Client: An arginine flanked by antibody aspartates marks this site on the CARD domain of mouse NLRP1b, allele 1.

The target sequence is: HFMDQHREQLVARVTSVDPLLDKLHGLVLNEESYEAVRAENTNQDKMRKLFNLSRSWSRACKDLFYQALKETHPHLVMDLLEKS

The starting antibody Fv is: VH: EVQLLESGGGLVQPGGSLRLSCAASGFTYDDYDDSWVRQAPGKGLEWVSSITDSSGSTYYADSVKGRFTISRDNSKNTLYLQMNSLRAEDTAVYYCAREYDPGHNFLKFEEVWGQGTTVTVSS VL: QAVLTQPASLSASPGASASLTCTLRSGINVGRKLIYWYQQKPGSPPQYLLRYFSDSFKQQGSGVPSRFSGSKDASANAGILLISGLQSEDEADYYCMILNIFHWVFGGGTKLTVL

Here is the predicted structure of the unmutated complex.
Amino acid sequence: HFMDQHREQLVARVTSVDPLLDKLHGLVLNEESYEAVRAENTNQDKMRKLFNLSRSWSRACKDLFYQALKETHPHLVMDLLEKS
Amino acid sequence: EVQLLESGGGLVQPGGSLRLSCAASGFTYDDYDDSWVRQAPGKGLEWVSSITDSSGSTYYADSVKGRFTISRDNSKNTLYLQMNSLRAEDTAVYYCAREYDPGHNFLKFEEVWGQGTTVTVSS
Amino acid sequence: QAVLTQPASLSASPGASASLTCTLRSGINVGRKLIYWYQQKPGSPPQYLLRYFSDSFKQQGSGVPSRFSGSKDASANAGILLISGLQSEDEADYYCMILNIFHWVFGGGTKLTVL
């Protein structure tokens, strides 16, 4: 999947993490998971925590993450698609 | 062409057990999410359980949690549903469904269903 | 309160259009949900038709005619399955489904009659 293929780049380059988490809240993240990710101190640690949670996600959940990422970071998504 | 075929249904007494199988064929991809969905006579669709291919994580409807176990044997290309402590309300046609991406870039989506196998739980 | 509500039945004439609704419970925003649609004919398994999130995020099932399309009505908090150019073979039960944190949640289904 796109998110698994680009894990390292997404951890390094996603800057609007809280807006991304807000789009995932109640969609792929339950309240406990949302709060756990949001409580991390840095963007990188938030993204690492989110990726750890994503290990259990279905394909549909990863598709929804991709959509949320495209809405919050459209230029990053476009850049990564061109490199693939 | 891709195909799913369920088997293992039958008549069983309350408290009994059955194991359903879903044989997959014609799939040339390697990342599948599989689900069981049931339909009681004259009723709508009810999701039962799912298993992800990425980690093998399993999910269950509250009505079956603790009684049913979903599993997959990739060497036999077969999905299973172990049903224990069966009740009258488990009487239904059980379908397996598989979700996959026929493209190589996750932008495609297909979902295929089997023809179903009937489970009847009756004294 | 049911998570998804579909009318029990709908009738339409051959050649007309049918608009099937899938209304989400208050507190669940349709704009944030990926809506799946299935067709089931009597004695047959359900078949995946399509899923719809937005015009830029949707997928049609293989072999599903283009006269089937998805949309959303934000004011009604509903997903919509539109079937144009109705044919007699479109007479079936139609189910919507959403994902609720890894769980599938189906609507009660709509019986479409083509008269």
């Amino acid at each position: 999947h796109f998110m698994d293929q680009h894990r390292e780049q997404l951890v390094a380059r996603v800057t609007s993490v809280d807006p991304l988490l807000d789009k995932l809240h109640g969609l792929v993240l339950n309240e406990e998971s949302y709060e756990a990710v949001r409580a991390e101190n840095t963007n990188q640690d938030k993204m690492r925590k989110l990726f750890n949670l994503s290990r259990s996600w279905s394909r549909a959940c990863k598709d929804l993450f991709y959509q949320a990422l495209k809405e919050t970071h459209p230029h990053l998504v476009m850049d990564l698609l061109e490199k693939s | 062409e891709v195909q799913l075929l369920e088997s293992g249904g039958g008549l069983v007494q309350p408290g009994g057990s059955l194991r359903l199988s879903c044989a997959a064929s014609g799939f040339t991809y390697d990342d599948y999410d599989d689900s069981w969905v049931r339909q009681a006579p004259g009723k709508g669709l009810e999701w039962v359980s799912s298993i992800t291919d990425s980690s093998g994580s399993t999910y269950y409807a509250d009505s079956v949690k603790g009684r049913f176990t979903i599993s997959r044997d990739n060497s036999k290309n077969t999905l299973y549903l172990q049903m224990n402590s069966l009740r009258a309300e488990d009487t239904a046609v059980y379908y397996c469904a598989r979700e996959y991406d026929p493209g190589h870039n996750f932008l495609k989506f297909e979902e295929v269903w089997g023809q179903g196998t009937t489970v009847t739980v009756s004294s | 309160q049911a998570v998804l509500t579909q009318p029990a039945s709908l009738s339409a004439s051959p050649g007309a259009s049918a608009s099937l609704t899938c209304t989400l419970r208050s507190g669940i925003n349709v704009g944030r949900k990926l809506i799946y649609w299935y067709q089931q004919k009597p004695g047959s398994p359900p078949q995946y038709l399509l899923r719809y999130f937005s015009d830029s995020f949707k997928q049609q099932g293989s072999g599903v005619p283009s006269r089937f399309s998805g949309s959303k009505d934000a004011s009604a908090n509903a997903g919509i399955l539109l079937i144009s150019g109705l044919q007699s073979e479109d007479e079936a039960d139609y189910y919507c489904m959403i994902l609720n944190i890894f769980h599938w949640v189906f609507g009660g289904g709509t019986k479409l009659t083509v008269l």

Consultant: The structures and all shifts in binding here come from computation, not measurement. Numbering runs sequentially along each chain, without an antibody scheme. Antibody residues carry VH or VL, and the others, like that arginine, R59, belong to the target.

Client: The first variant is VH S55D/F109P with VL I101F/F102H. VH S55 hydrogen-bonds to the R55 backbone, and VH F109 has no lasting contact. VL I101 lies against G26, L27 and N30, and VL F102 against W57 and C61.

Consultant: It gives a predicted gain and becomes the parent sequence. VL F101 covers the loop from G26 to N30, VL H102 keeps W57, and VH D55 rests on R55 and S56. Broader coverage by the aromatic ring may contribute, though no change is isolated.

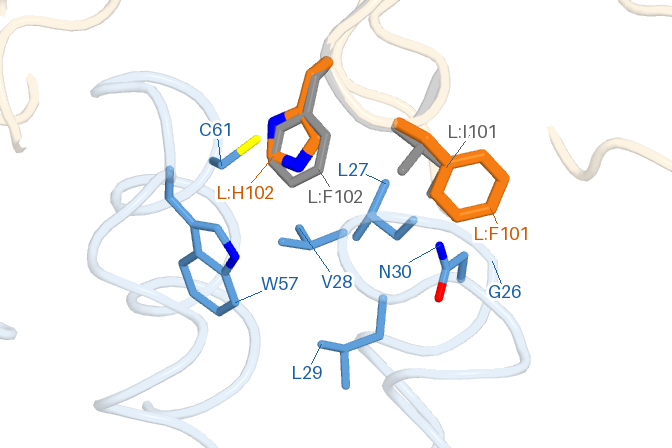
VL I101F/F102H near G26–N30, W57 and C61, with old side chains gray, new ones orange and target residues blue. Only one of the repeated predictions is pictured each time, with dashes for its possible hydrogen bonds; the text counts only contacts that most of the models share.

Client: What about VH T52I/H104G with VL F57L? VH T52 touches S58, VH H104 has no steady partner, and VL F57 meets D63, L64 and Q67.

Consultant: This is expected to help slightly, and it becomes the parent sequence. VH I52 keeps S58, VL L57 keeps Q67, and new hydrogen bonds join VL S56 to Q67 and VL H102 to the target's S56 backbone. These may outweigh a bond lost by VH Y59.

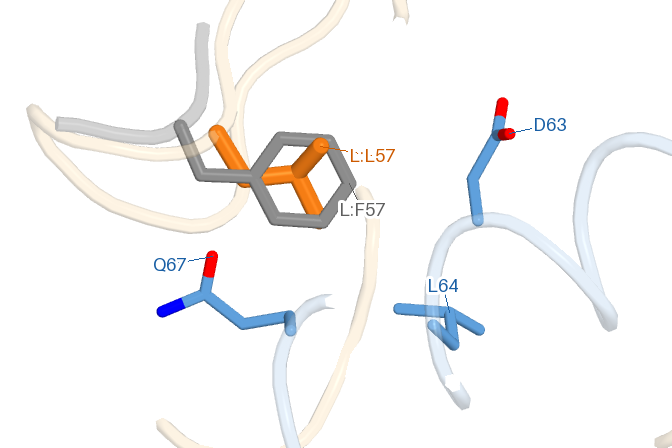
VL F57L beside D63, L64 and Q67.

Client: And VH I52Q/S54K/D101Y? In order, the old residues touch S58, bond to the R55 and W57 backbone, and form a salt bridge with R59.

Consultant: The predicted loss is large. VH Y101 still touches R59 but cannot pair with its charge, and VH K54 trades the backbone bonds for a salt bridge to D4. That bridge and another from VH D53 to R59 apparently fail to compensate.

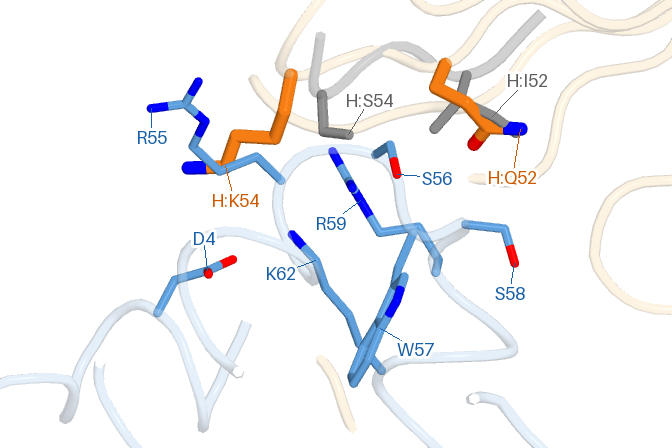
VH I52Q/S54K with D4, R55–R59 and K62.

Client: Take VH D33H with VL L99Y/F101I. VH D33 bonds to the R59 backbone, VL L99 grazes A60, and VL F101 covers the G26–N30 loop.

Consultant: They are predicted to impair binding severely, and no reliable pose emerges. Histidine may be unable to reproduce the small aspartate's backbone bond, but there are no trustworthy contacts to confirm that.

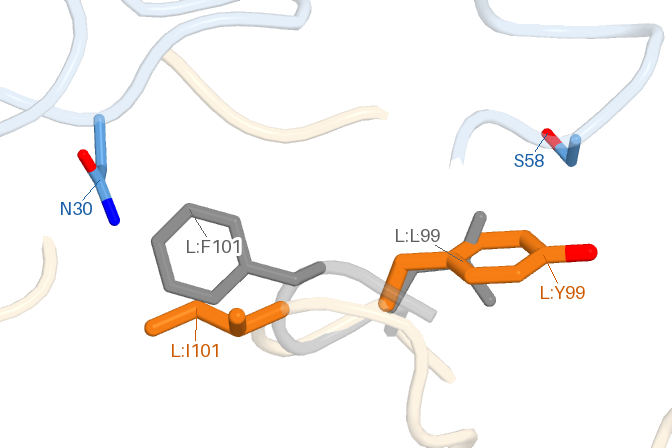
VL L99Y/F101I near N30 and S58, with the old binder overlaid on the new pose.

Client: How does VH G104W/N105W with VL K33N fare? Neither VH residue holds a steady contact, and VL K33 only brushes G26.

Consultant: It is expected to hurt. Neither tryptophan finds a partner, VL N33 brushes L27, and VL F101 loses L27 and V28. The added bulk may disturb the interface indirectly.

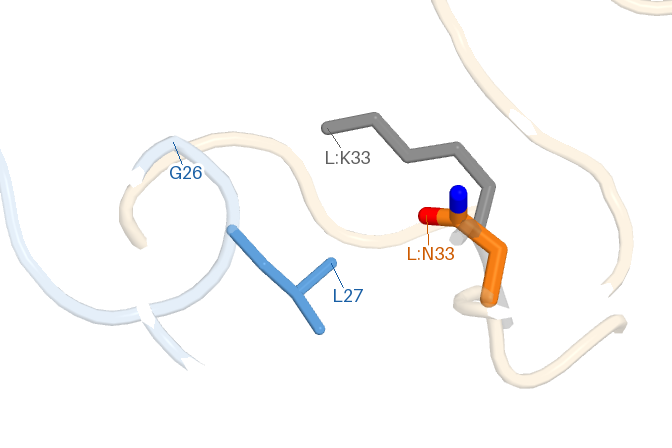
VL K33N beside G26 and L27.

Client: Consider VH S54Y/P109H with VL H102Y. VH S54 bonds to the R55 and W57 backbone, and VH P109 grazes D63. VL H102 bonds to the S56 backbone and sits against W57, S58 and C61.

Consultant: That is a predicted loss. VH Y54 leans on R55, while VL Y102 only skims its patch. Both positions give up their backbone bonds, perhaps because tyrosine is too long to place its hydroxyl suitably.

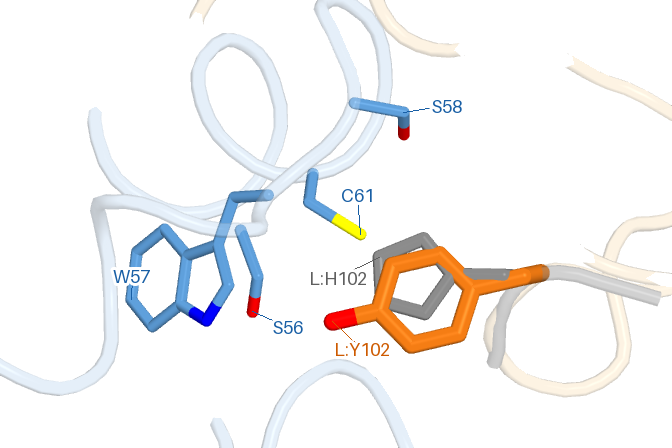
VL H102Y with S56, W57, S58 and C61.

Client: What of VH I52T/D55S/L107E? VH I52 contacts S58, VH D55 contacts R55 and S56, and VH L107 lies against Y66.

Consultant: Together they are predicted to impair binding. VH E107 hydrogen-bonds to Y66 and VH S55 to the R55 backbone, but VH S54 loses its own bond there, and VL packing on Q67 and L27 thins. Those losses may outweigh the new bonds.

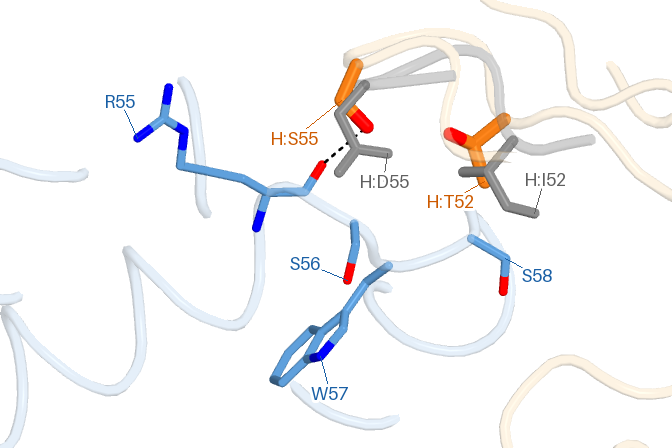
VH I52T/D55S beside R55–S58.

Client: Suppose the changes are VH D55Q/S57N with VL L57N/H102Y. The VH pair rests on R55 and S56, VL L57 on Q67, and VL H102 on S56–S58 and C61.

Consultant: A large predicted loss follows, without a dependable pose. Tyrosine at VL 102 again accompanies a loss, which makes it a suspect, although the other changes could be responsible.

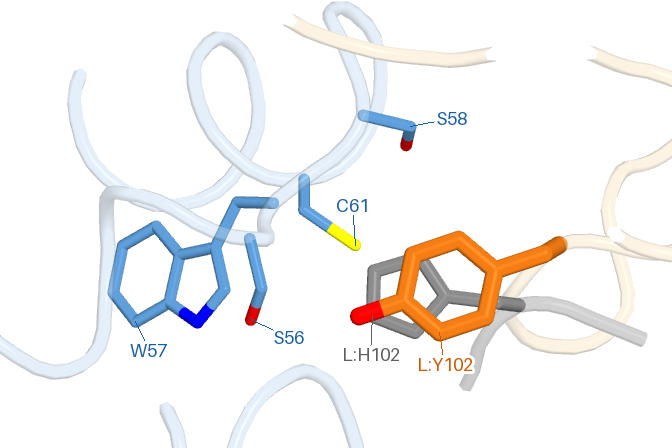
VL H102Y near S56–S58 and C61.

Client: And VH D55S/E111I with VL F101I/H102N? VH D55 touches R55 and S56, VH E111 has no stable contact, and the VL rings cover the G26–N30 loop and the W57 patch.

Consultant: Predicted binding is about level, so the parent sequence stays. VL I101 and VL N102 make only light contact, while VH S55 bonds to the R55 backbone. The contacts don't explain why losing so much packing costs so little.

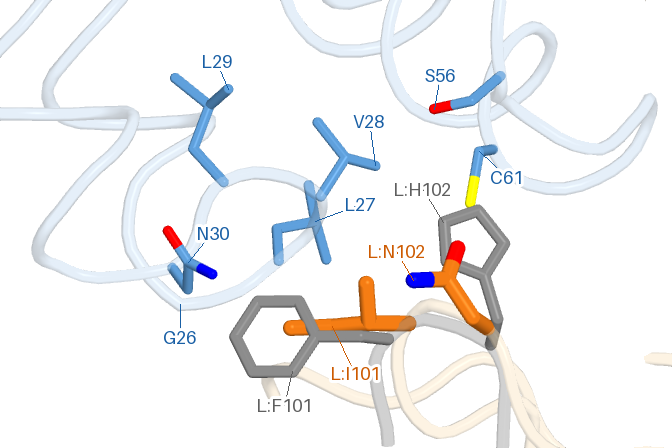
VL F101I/H102N with G26–N30, S56 and C61.

Client: What happens with VH D33L/D101E and VL S54K? The aspartates hold R59 by its backbone and its charge respectively, and VL S54 just reaches Q67.

Consultant: They are expected to hurt badly, and the pose is uncertain. Leucine's side chain cannot hydrogen-bond, and glutamate keeps the charge but adds length, so a disrupted grip on R59 is plausible.

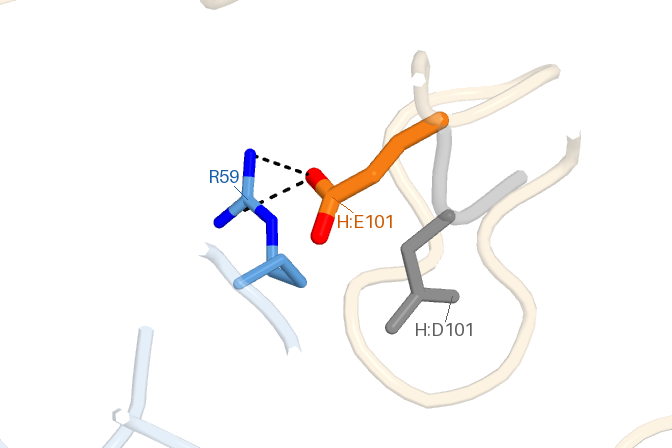
VH D101E beside R59.

Client: How about VH I52T/S54G with VL H102L/H103L? VH I52 touches S58, VH S54 and VL H102 bond to backbone within R55–W57, and VL H103 has no regular partner.

Consultant: Here there is a predicted loss. VH T52 and VL L102 both contact W57 and S58, but neither VH G54 nor VL L102 keeps the backbone bonds, and the salt bridge from VH D31 to R59 disappears. Packing alone seems a poor substitute here.

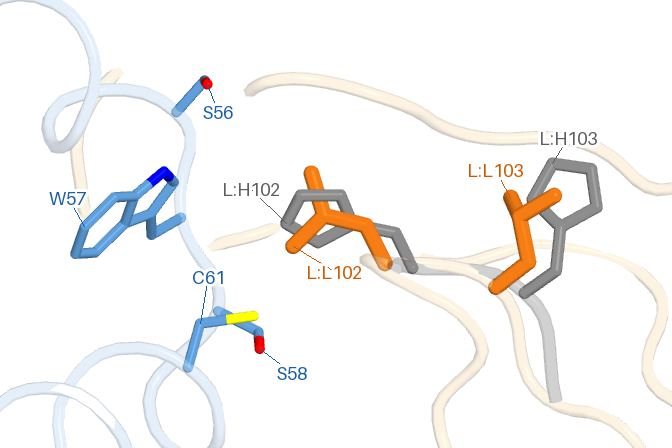
VL H102L/H103L near S56–S58 and C61.

Client: Another variant is VH N105Q with VL R32W/S54Q/L57I. VH N105 lacks steady contact, and VL R32 bonds to the K23 and H25 backbone. VL S54 grazes Q67, where VL L57 also rests.

Consultant: It is predicted to impair binding greatly, leaving no credible pose. Arginine can donate hydrogen bonds to several backbone carbonyls at once, which tryptophan cannot, so an anchor may be missing.

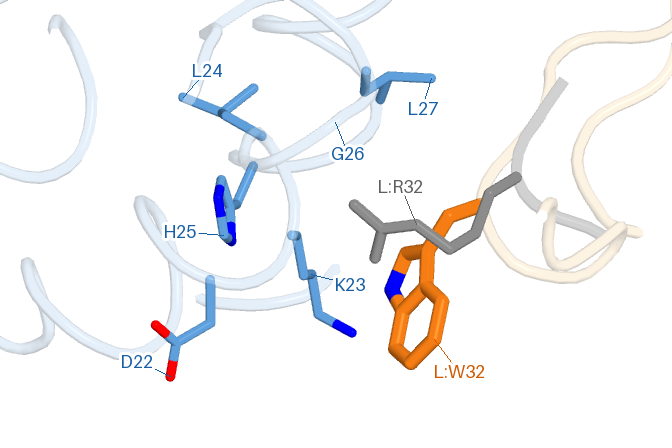
VL R32W beside D22–L27.

Client: And VH D33E/D55G with VL R32G/F101N? In order, the old residues engage R59, R55 and S56, the K23 and H25 backbone, and the G26–N30 loop.

Consultant: The predicted loss is steep, and the antibody cannot be placed with confidence. Disturbing several separate footholds at once is a likely cause.

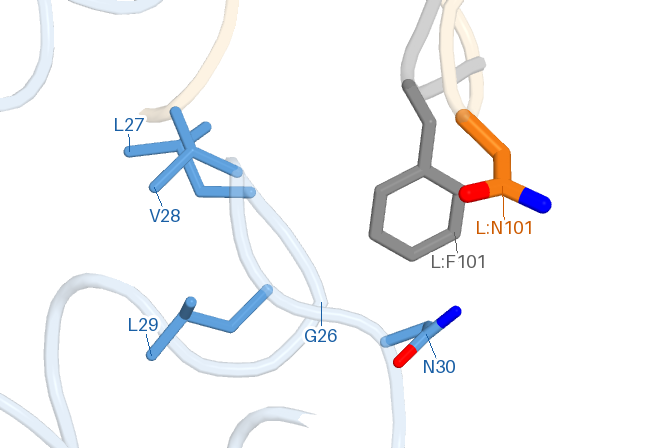
VL F101N with G26–N30.

Client: What about VH P102K/G103D/L107E? Of the old residues, only VH L107 has a steady contact, against Y66.

Consultant: This is predicted to improve binding and becomes the parent sequence. VH E107 hydrogen-bonds to Y66, the other two still lack partners, and VH E99 no longer sits close to the like-charged D63. A shift in the loop may relieve that repulsion. VH L107E also appears in a variant with a predicted loss, so it cannot take sole credit.

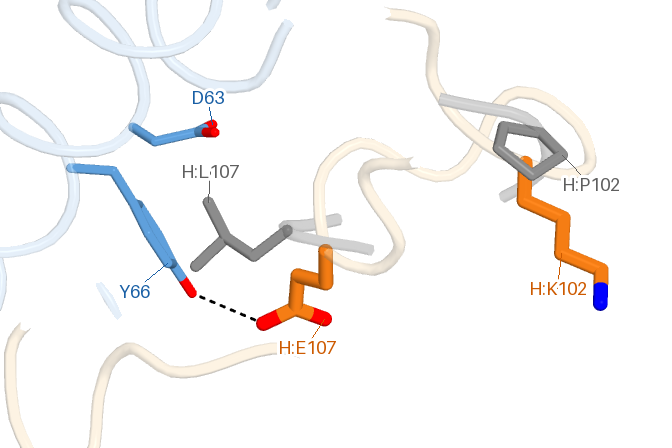
VH P102K/L107E with D63 and Y66.

Client: Which design comes out best overall?

Consultant: That one, with a large predicted gain over the start and a moderately confident interface. It carries VH T52I/S55D/P102K/G103D/H104G/L107E/F109P and VL F57L/I101F/F102H.

Its sequence is: VH: EVQLLESGGGLVQPGGSLRLSCAASGFTYDDYDDSWVRQAPGKGLEWVSSIIDSDGSTYYADSVKGRFTISRDNSKNTLYLQMNSLRAEDTAVYYCAREYDKDGNFEKPEEVWGQGTTVTVSS VL: QAVLTQPASLSASPGASASLTCTLRSGINVGRKLIYWYQQKPGSPPQYLLRYFSDSLKQQGSGVPSRFSGSKDASANAGILLISGLQSEDEADYYCMILNFHHWVFGGGTKLTVL

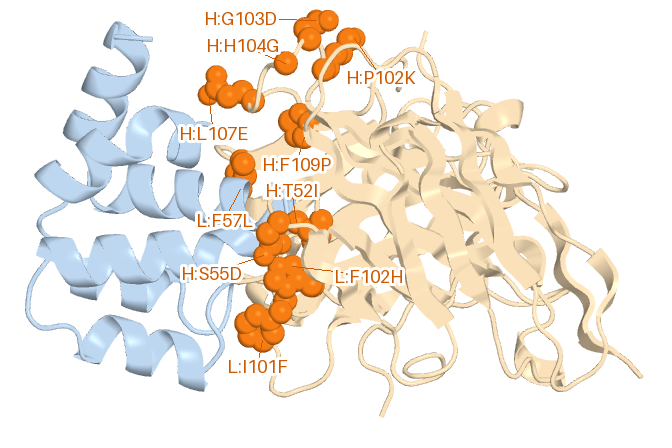
The final complex, with the target pale blue, the binder pale orange and side chains that differ from the start as orange spheres.

Client: So what does this target want from a binder?

Consultant: The predictions favor aspartates at VH 33 and VH 101 to hold R59, and side chains that bond to target backbone: serine at VH 54, arginine at VL 32 and histidine at VL 102. VL R51 pairs with D63, and VH E107 can accept a bond from Y66.

Aromatic packing surrounds these polar contacts, with VH F106 on H1, F2 and Y66, and VL F53 on L64 and Q67, though neither is varied. VL F101 covers the G26–N30 loop, but it and VL H102 give way to smaller residues in one combination at little predicted cost.

The predictions argue against replacing the aspartates on R59 or the arginine at VL 32, putting tyrosine at VL 102, or loading VH 104 and VH 105 with bulk. Because the changes come in groups, each preference remains an inference.